Design review of a nanobody against an actinomycete AMP-binding enzyme

The target was an AMP-binding enzyme from Actinomycetes, possibly a single domain of it.

Target sequence: MVHLGRLDHQVKVRGYRVELGEIEAALRAHPGVVDAVVLAIPGDDGEVELVAACTGEVGDTDEVLTALSARLPAYMVPRTVAAFDLLPLNQNGKVDRKALGATLAGAVR

Starting nanobody: QVKLEESGGGLVQAGGSLRLSCAASERLSDDDVMAWFRQAPGAEREFVAVITWGSGSTYYADSVKGRFTISRDNAKVTVYLQMNNLKREDTAVYFCAVDTTDPGETGIVGLDYWGQGTQVTVSS

A model of the two together, with the target as the first chain:
């Protein structure tokens, strides 16, 4: 149970505890990435899927996924990485996770 | 539980316009979002447009930018999709969806309610 001042998004992926911020940090370490957000979206089988959004000059997002798979355990690697010019923001200037999630919800393979 | 009812679909000639509506059965929070998706025969469902309920901020798929406009009426709890300069590839069943989740400490987001869809057919 987490009730401290910083919000850490921790989700269960196939029984593993995953901190979304760790994946976001790995993405930001990739050349060309300026900002990164990772979302957990419920799948049809009751399991969550990890999807990522990045800004910056990221080039081929398949290369980003390949680089992540070399650095992270398989269960932490997002299913997809999408590149954006700008991420949707809420009225507080933070990423609007629901709006972003909707833009990614139709992503397949 | 939110029920969504789409309307406004139909047959239209290429270059024409249609306006879709989706009414929600319950009030939405300012941080909720409503979105349109579409699914052509034999294809995966794809994102079309999303609007944040409170702010009215909008985002579009590249394939529809400049031709489609999403808007909402807070009093009627209704979202609209104005579809202009329609093309044959816009033929699909259009679905309305809403995300009423609370992504607090879980970090989980997801469109939790979906309408049954309305058919849009664009003829030559």

The site centered on the target's helix around Lys98 and Ala102, flanked by the strand from Leu39 to Pro42 and the loop bearing Pro88. All structures and binding effects here were computed, not measured. Numbering is sequential along each chain, not an antibody scheme. Every change was made in the binder's current lead, initially the starting nanobody.

Mutant 1. In CDR3, threonine 106 went to asparagine and valine 109 to aspartate. Thr106 had grazed target residues 9 to 11, while Val109 had rested against the target's Leu39, Arg97 and Lys98. As a result, much predicted affinity was lost. Asp109 kept a backbone hydrogen bond to target Ala40 and gained a salt bridge with Arg97, but lost the packing. Charge may suit this greasy spot poorly, though neither change was isolated.

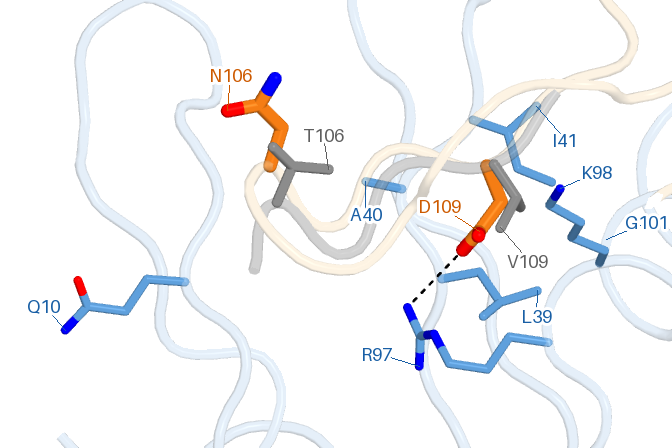
Binder Val109 to aspartate and Thr106 to asparagine near target Leu39, Arg97 and Lys98, with old side chains gray, new ones orange and target residues blue. Throughout, dashed lines are the polar contacts of just the one model drawn; the text counts only contacts that most of the models share.

Mutant 2. Threonine 106, at the interface's edge, went to serine alone. This made the binder bind no differently in the model, and the lead stood. Ser106 still brushed target Gln10 and Val11, so the missing methyl probably mattered little.

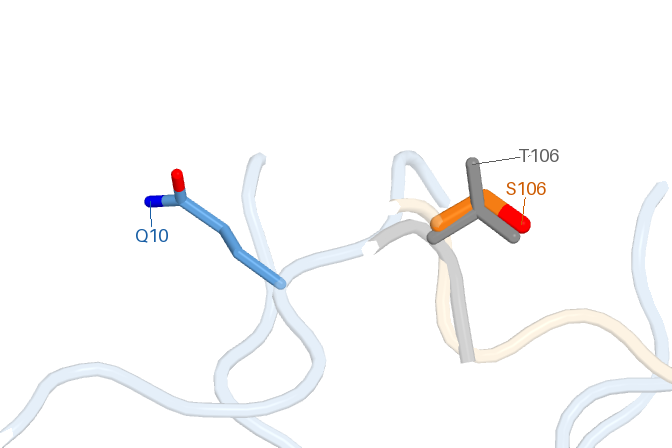
Binder Thr106 to serine beside target Gln10.

Mutant 3. Valine 33 in CDR1 went to glutamine and glutamate 105 in CDR3 to lysine. They had respectively packed against target Lys98 and Ala99 and skimmed target residues 8 to 10. The predicted effect on binding was strongly detrimental. The mutant could not be placed reliably. A longer, polar side chain against the helix or the charge reversal might have been responsible.

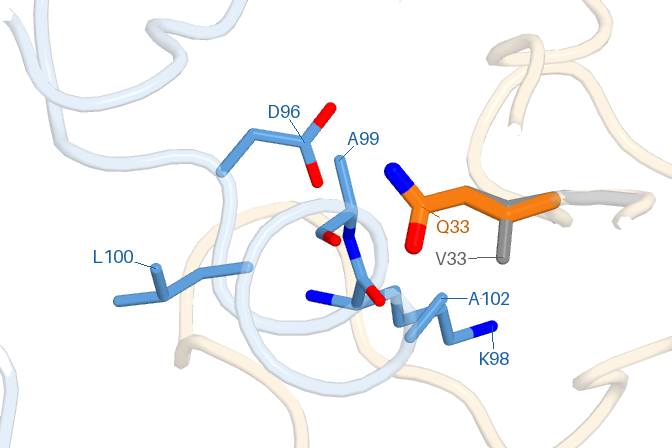
Binder Val33 to glutamine, overlaid on the earlier pose near target Lys98 and Ala99.

Mutant 4. In CDR3, threonine 100, lightly touching target Lys98, went to leucine, and the peripheral glutamate 105 to proline. Computed affinity fell sharply. No dependable pose emerged, and the old contacts explained little, but proline may have distorted the loop.

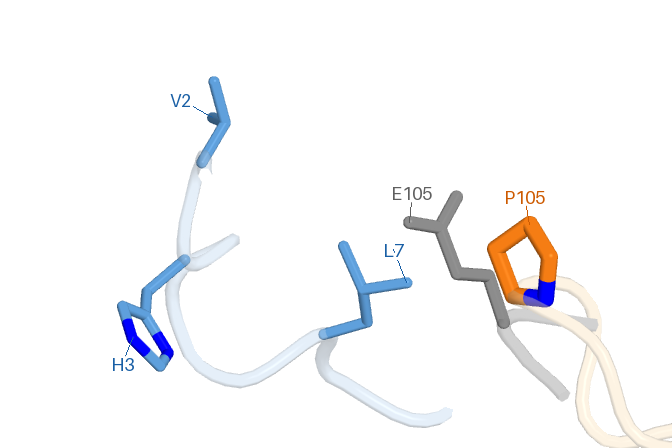
Binder Glu105 to proline, with target Val2, His3 and Leu7.

Mutant 5. In CDR3, aspartate 99, which lay against target Lys98, went to glycine, and glycine 110, just reaching target Pro42, to serine. The pair made predicted binding far worse. The pose was uncertain. Removing an acid beside the lysine was a plausible cause, as was altered loop flexibility.

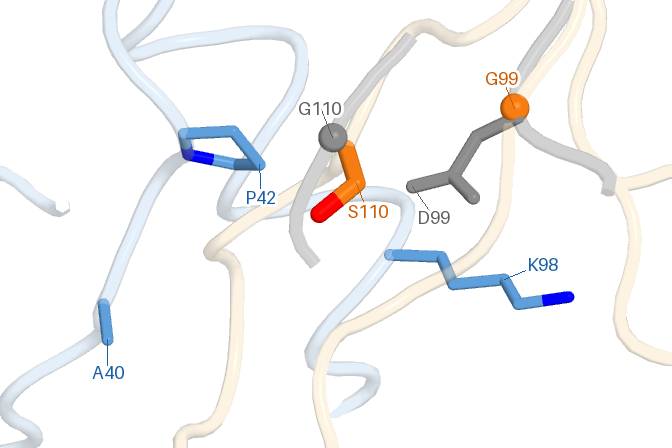
Binder Asp99 to glycine and Gly110 to serine, overlaid on the earlier pose near target Pro42 and Lys98.

Mutant 6. Aspartate 32 in CDR1, salt-bridged to target Lys98, went to methionine, and aspartate 99, against the same lysine, to tyrosine. The modelled effect was highly unfavorable. No trustworthy pose resulted, perhaps because the lysine lost both acidic partners together.

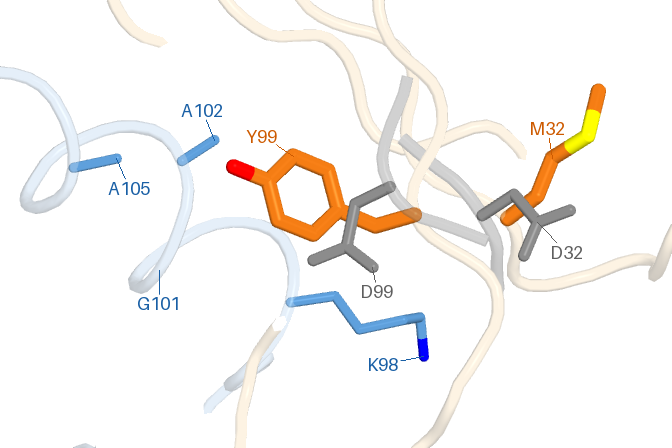
Binder Asp32 to methionine and Asp99 to tyrosine near target Lys98 and Ala102.

Mutant 7. Tyrosine 59 in CDR2, against target Pro88 and Ala99, went to asparagine, and valine 109, against target Leu39, Arg97 and Lys98, to phenylalanine. Predicted affinity was neither gained nor lost, and neither change was kept. Phe109 preserved valine's contacts, while Asn59 only grazed target Thr103. Position 109 apparently had room for a larger hydrophobe, though opposing effects could have cancelled.

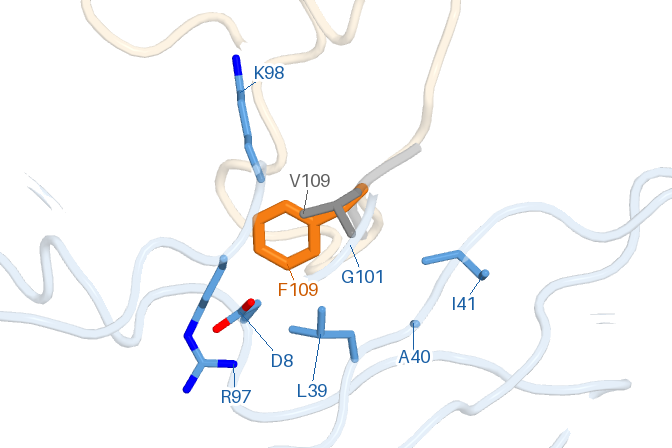
Binder Val109 to phenylalanine among target Leu39, Ala40, Arg97 and Lys98.

Mutant 8. Tyrosine 59, on target Pro88 and Ala99, and aspartate 99, on target Lys98, both went to tryptophan. This made the binder bind much worse in the model. Its placement was unresolved. Either ring might have crowded the interface, but the loss of Asp99 was a recurring suspect.

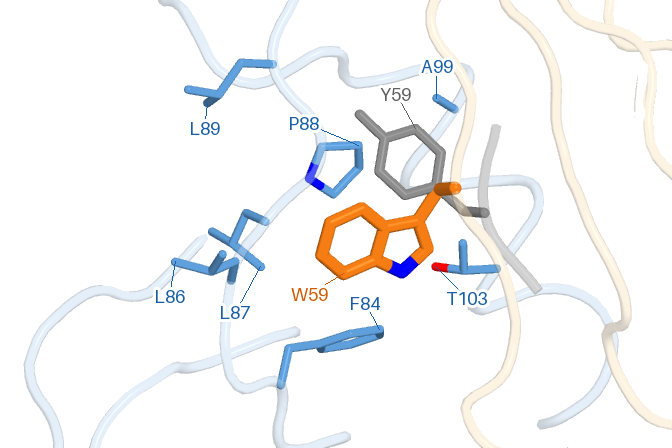
Binder Tyr59 to tryptophan near target Pro88, Ala99 and Thr103.

Mutant 9. Aspartate 32, paired with target Lys98, went to proline, and leucine 111 in CDR3, covering target Ala102, to asparagine. The computed effect was severely detrimental. No pose was credible. Proline may have bent CDR1, and an amide would cover alanine poorly.

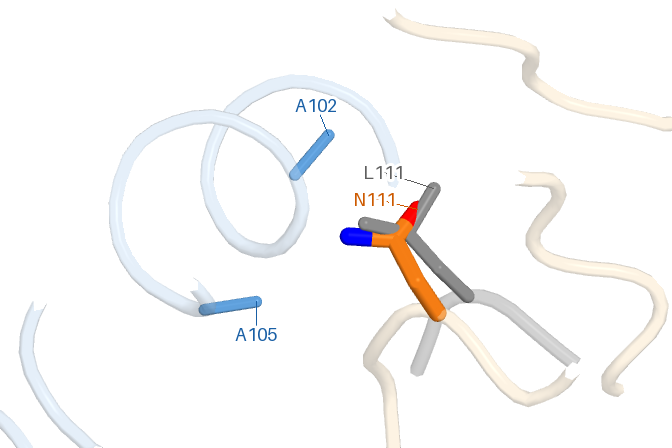
Binder Leu111 to asparagine near target Ala102 and Ala105.

Mutant 10. Aspartate 32, the partner of target Lys98, went to histidine, and tyrosine 59, on target Pro88 and Ala99, to lysine. Predicted affinity was lost. His32 scarcely reached Lys98, and Lys59 lay against target Thr103 instead of its former partners. Losing the salt bridge, the aromatic packing or both probably accounted for this.

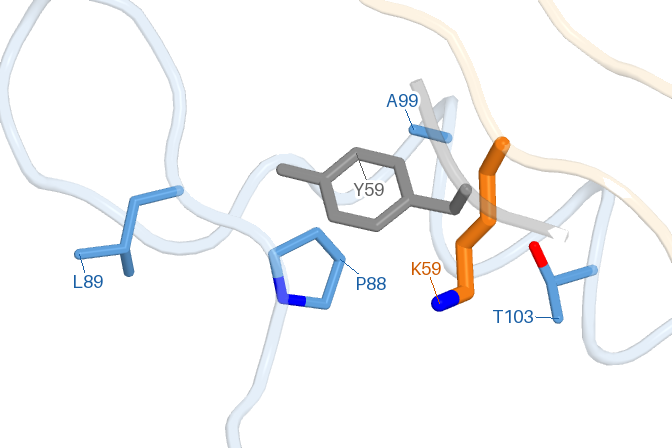
Binder Tyr59 to lysine near target Pro88, Ala99 and Thr103.

Mutant 11. In CDR3, isoleucine 108, on target Pro42, went to tryptophan, and leucine 111, on target Ala102, to phenylalanine. These made expected binding far worse. The model found no convincing pose, possibly because one or both rings were too bulky.

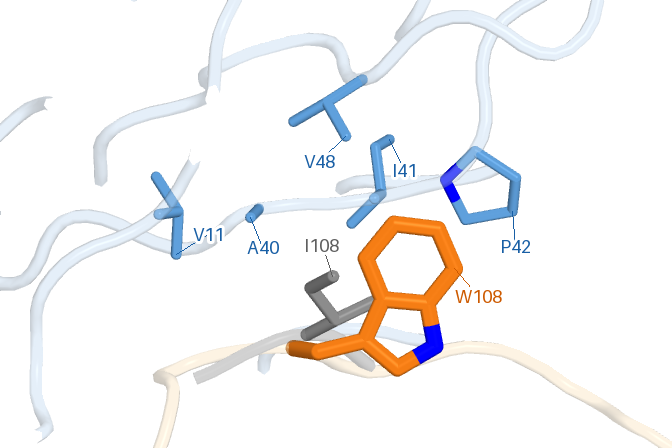
Binder Ile108 to tryptophan near target Ile41, Pro42 and Val48.

Mutant 12. Methionine 34 in CDR1, which had no lasting target contact, went to valine. The predicted effect was favorable, and this mutant became the current lead. Val34 made no steady contact either, but binder Tyr59 gained target Phe84 and Thr103, and binder Ile108 gained target Ala40, while binder Asp31 lost its salt bridge to target Lys98. The benefit was presumably indirect, through repacking beneath the loops.

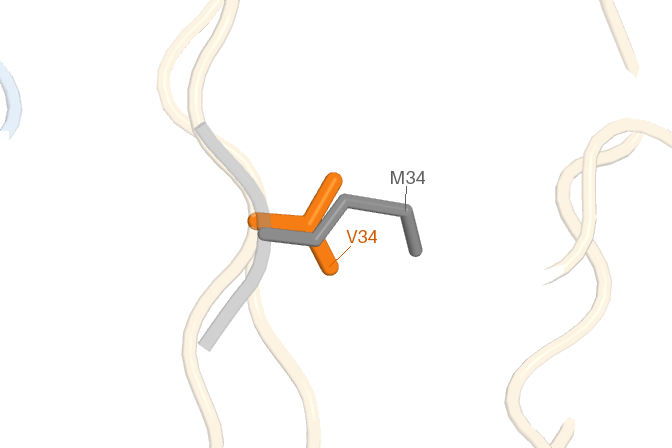
Binder Met34 to valine, with no target residue close enough to draw.

Mutant 13. Tryptophan 53 in CDR2, without a steady target contact, went to isoleucine, and glycine 110, skimming target Pro42, to serine. Computed affinity was gained, and both changes joined the lead. Ser110 now sat against Pro42, while Ile53 still lacked a partner and binder Asp32 lost its salt bridge. The new packing may have helped, though neither change was tested alone. Serine's acceptability here pointed to the loss of Asp99 as the trouble in mutant 5.

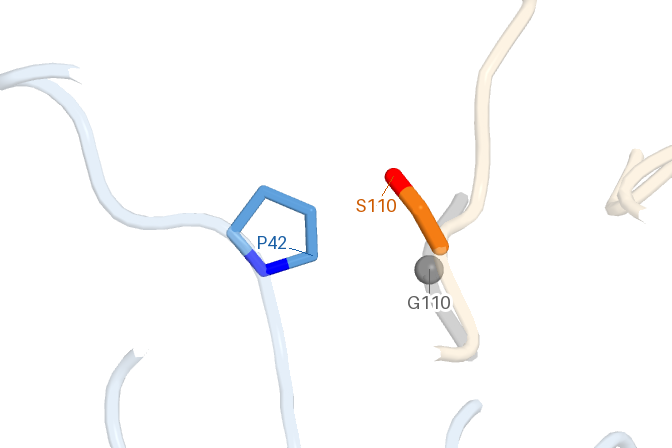
Binder Gly110 to serine beside target Pro42.

Mutant 14. Serine 55 in CDR2, against target Gln91, went to glutamine, and threonine 101 in CDR3, linked to target Lys98 by a backbone hydrogen bond, to arginine. This made modelled binding much worse. The pose was unreliable, and arginine may have been repelled by the target's Arg97 and Lys98.

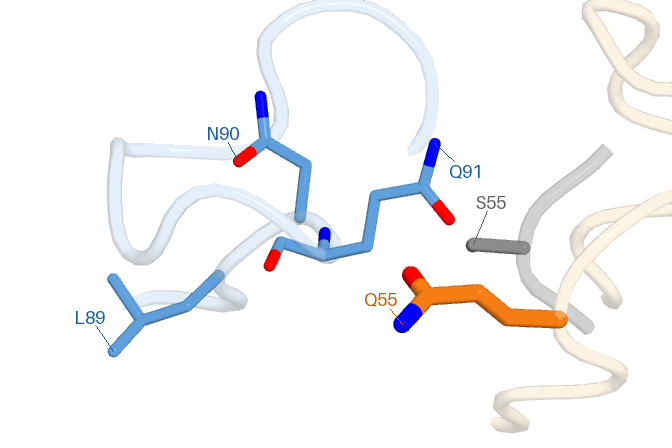
Binder Ser55 to glutamine near target Asn90 and Gln91.

Mutant 15. Serine 55, against target Gln91, went to proline, and glycine 107 in CDR3, grazing target His9 and Ala40, to leucine. The predicted effect was strongly detrimental. Pro55 kept Gln91 and Leu107 spread over target residues 8 to 11, but binder Thr52 lost its hydrogen bond to target Asp96. Backbone strain in either loop may have outweighed the added contact.

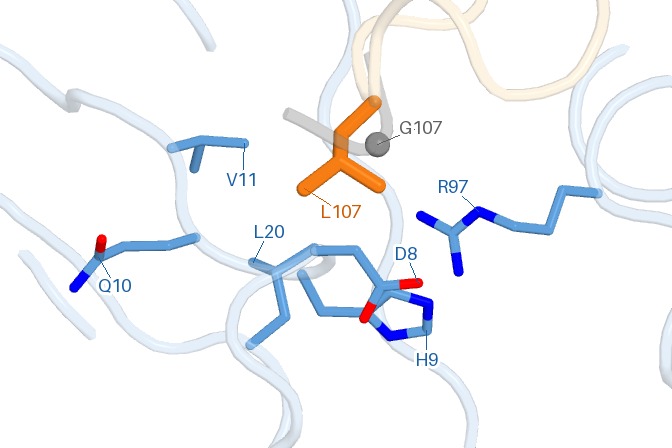
Binder Gly107 to leucine near target Asp8, His9, Gln10 and Val11.

Mutant 16. Tyrosine 59 went to phenylalanine and proline 103 in CDR3 to leucine. The tyrosine had contacted target Phe84, Pro88 and Thr103 and hydrogen-bonded to the Leu86 backbone, while the proline had touched target Lys98. Predicted affinity was gained, and both changes were kept. Phe59 nestled against target Leu86, Leu87, Pro88 and Thr103, and Leu103 spanned target Arg97 and Lys98. In the framework, binder Glu46 formed a salt bridge with target Arg109. Better nonpolar packing was a likely contributor, though the credit could not be divided.

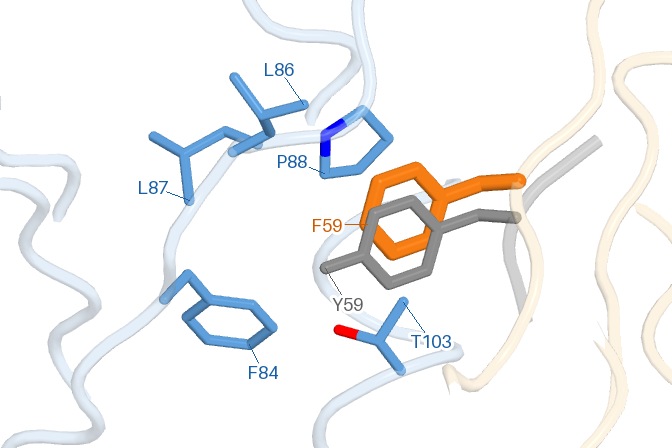
Binder Tyr59 to phenylalanine near target Leu86, Leu87, Pro88 and Thr103.

Mutant 16 was the best design overall, carrying Val34, Ile53, Phe59, Leu103 and Ser110. It had a confidently modelled interface and was predicted to bind far better than the start.

Final nanobody: QVKLEESGGGLVQAGGSLRLSCAASERLSDDDVVAWFRQAPGAEREFVAVITIGSGSTFYADSVKGRFTISRDNAKVTVYLQMNNLKREDTAVYFCAVDTTDLGETGIVSLDYWGQGTQVTVSS

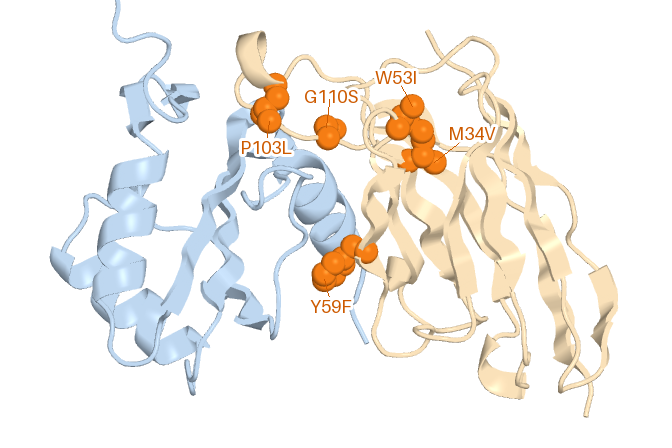
The final complex, with the target pale blue, the binder pale orange and side chains that differ from the start as orange spheres.

The predictions favored surrounding target Lys98 with an acid at binder position 99, backbone hydrogen bonds from positions 31 and 101, and nonpolar side chains at 33 and 103. The original salt bridges from binder Asp31 and Asp32 appeared dispensable. Target Ala102 was covered by binder Phe47, Val50 and Leu111, and the loop around target Pro88 suited phenylalanine at 59. Along the target's strand, the favored arrangement was binder Ile108, a hydrophobe at 109 with its backbone bonded to target Ala40, and a small serine at 110. Binder Thr52 and Glu46 supplied polar links to target Asp96 and Arg109.

The predictions argued against replacing binder Asp99, putting charge at 109 or arginine at 101, enlarging 108 and 111 together, and introducing loop prolines. Each of these warnings came from paired changes and remained an inference.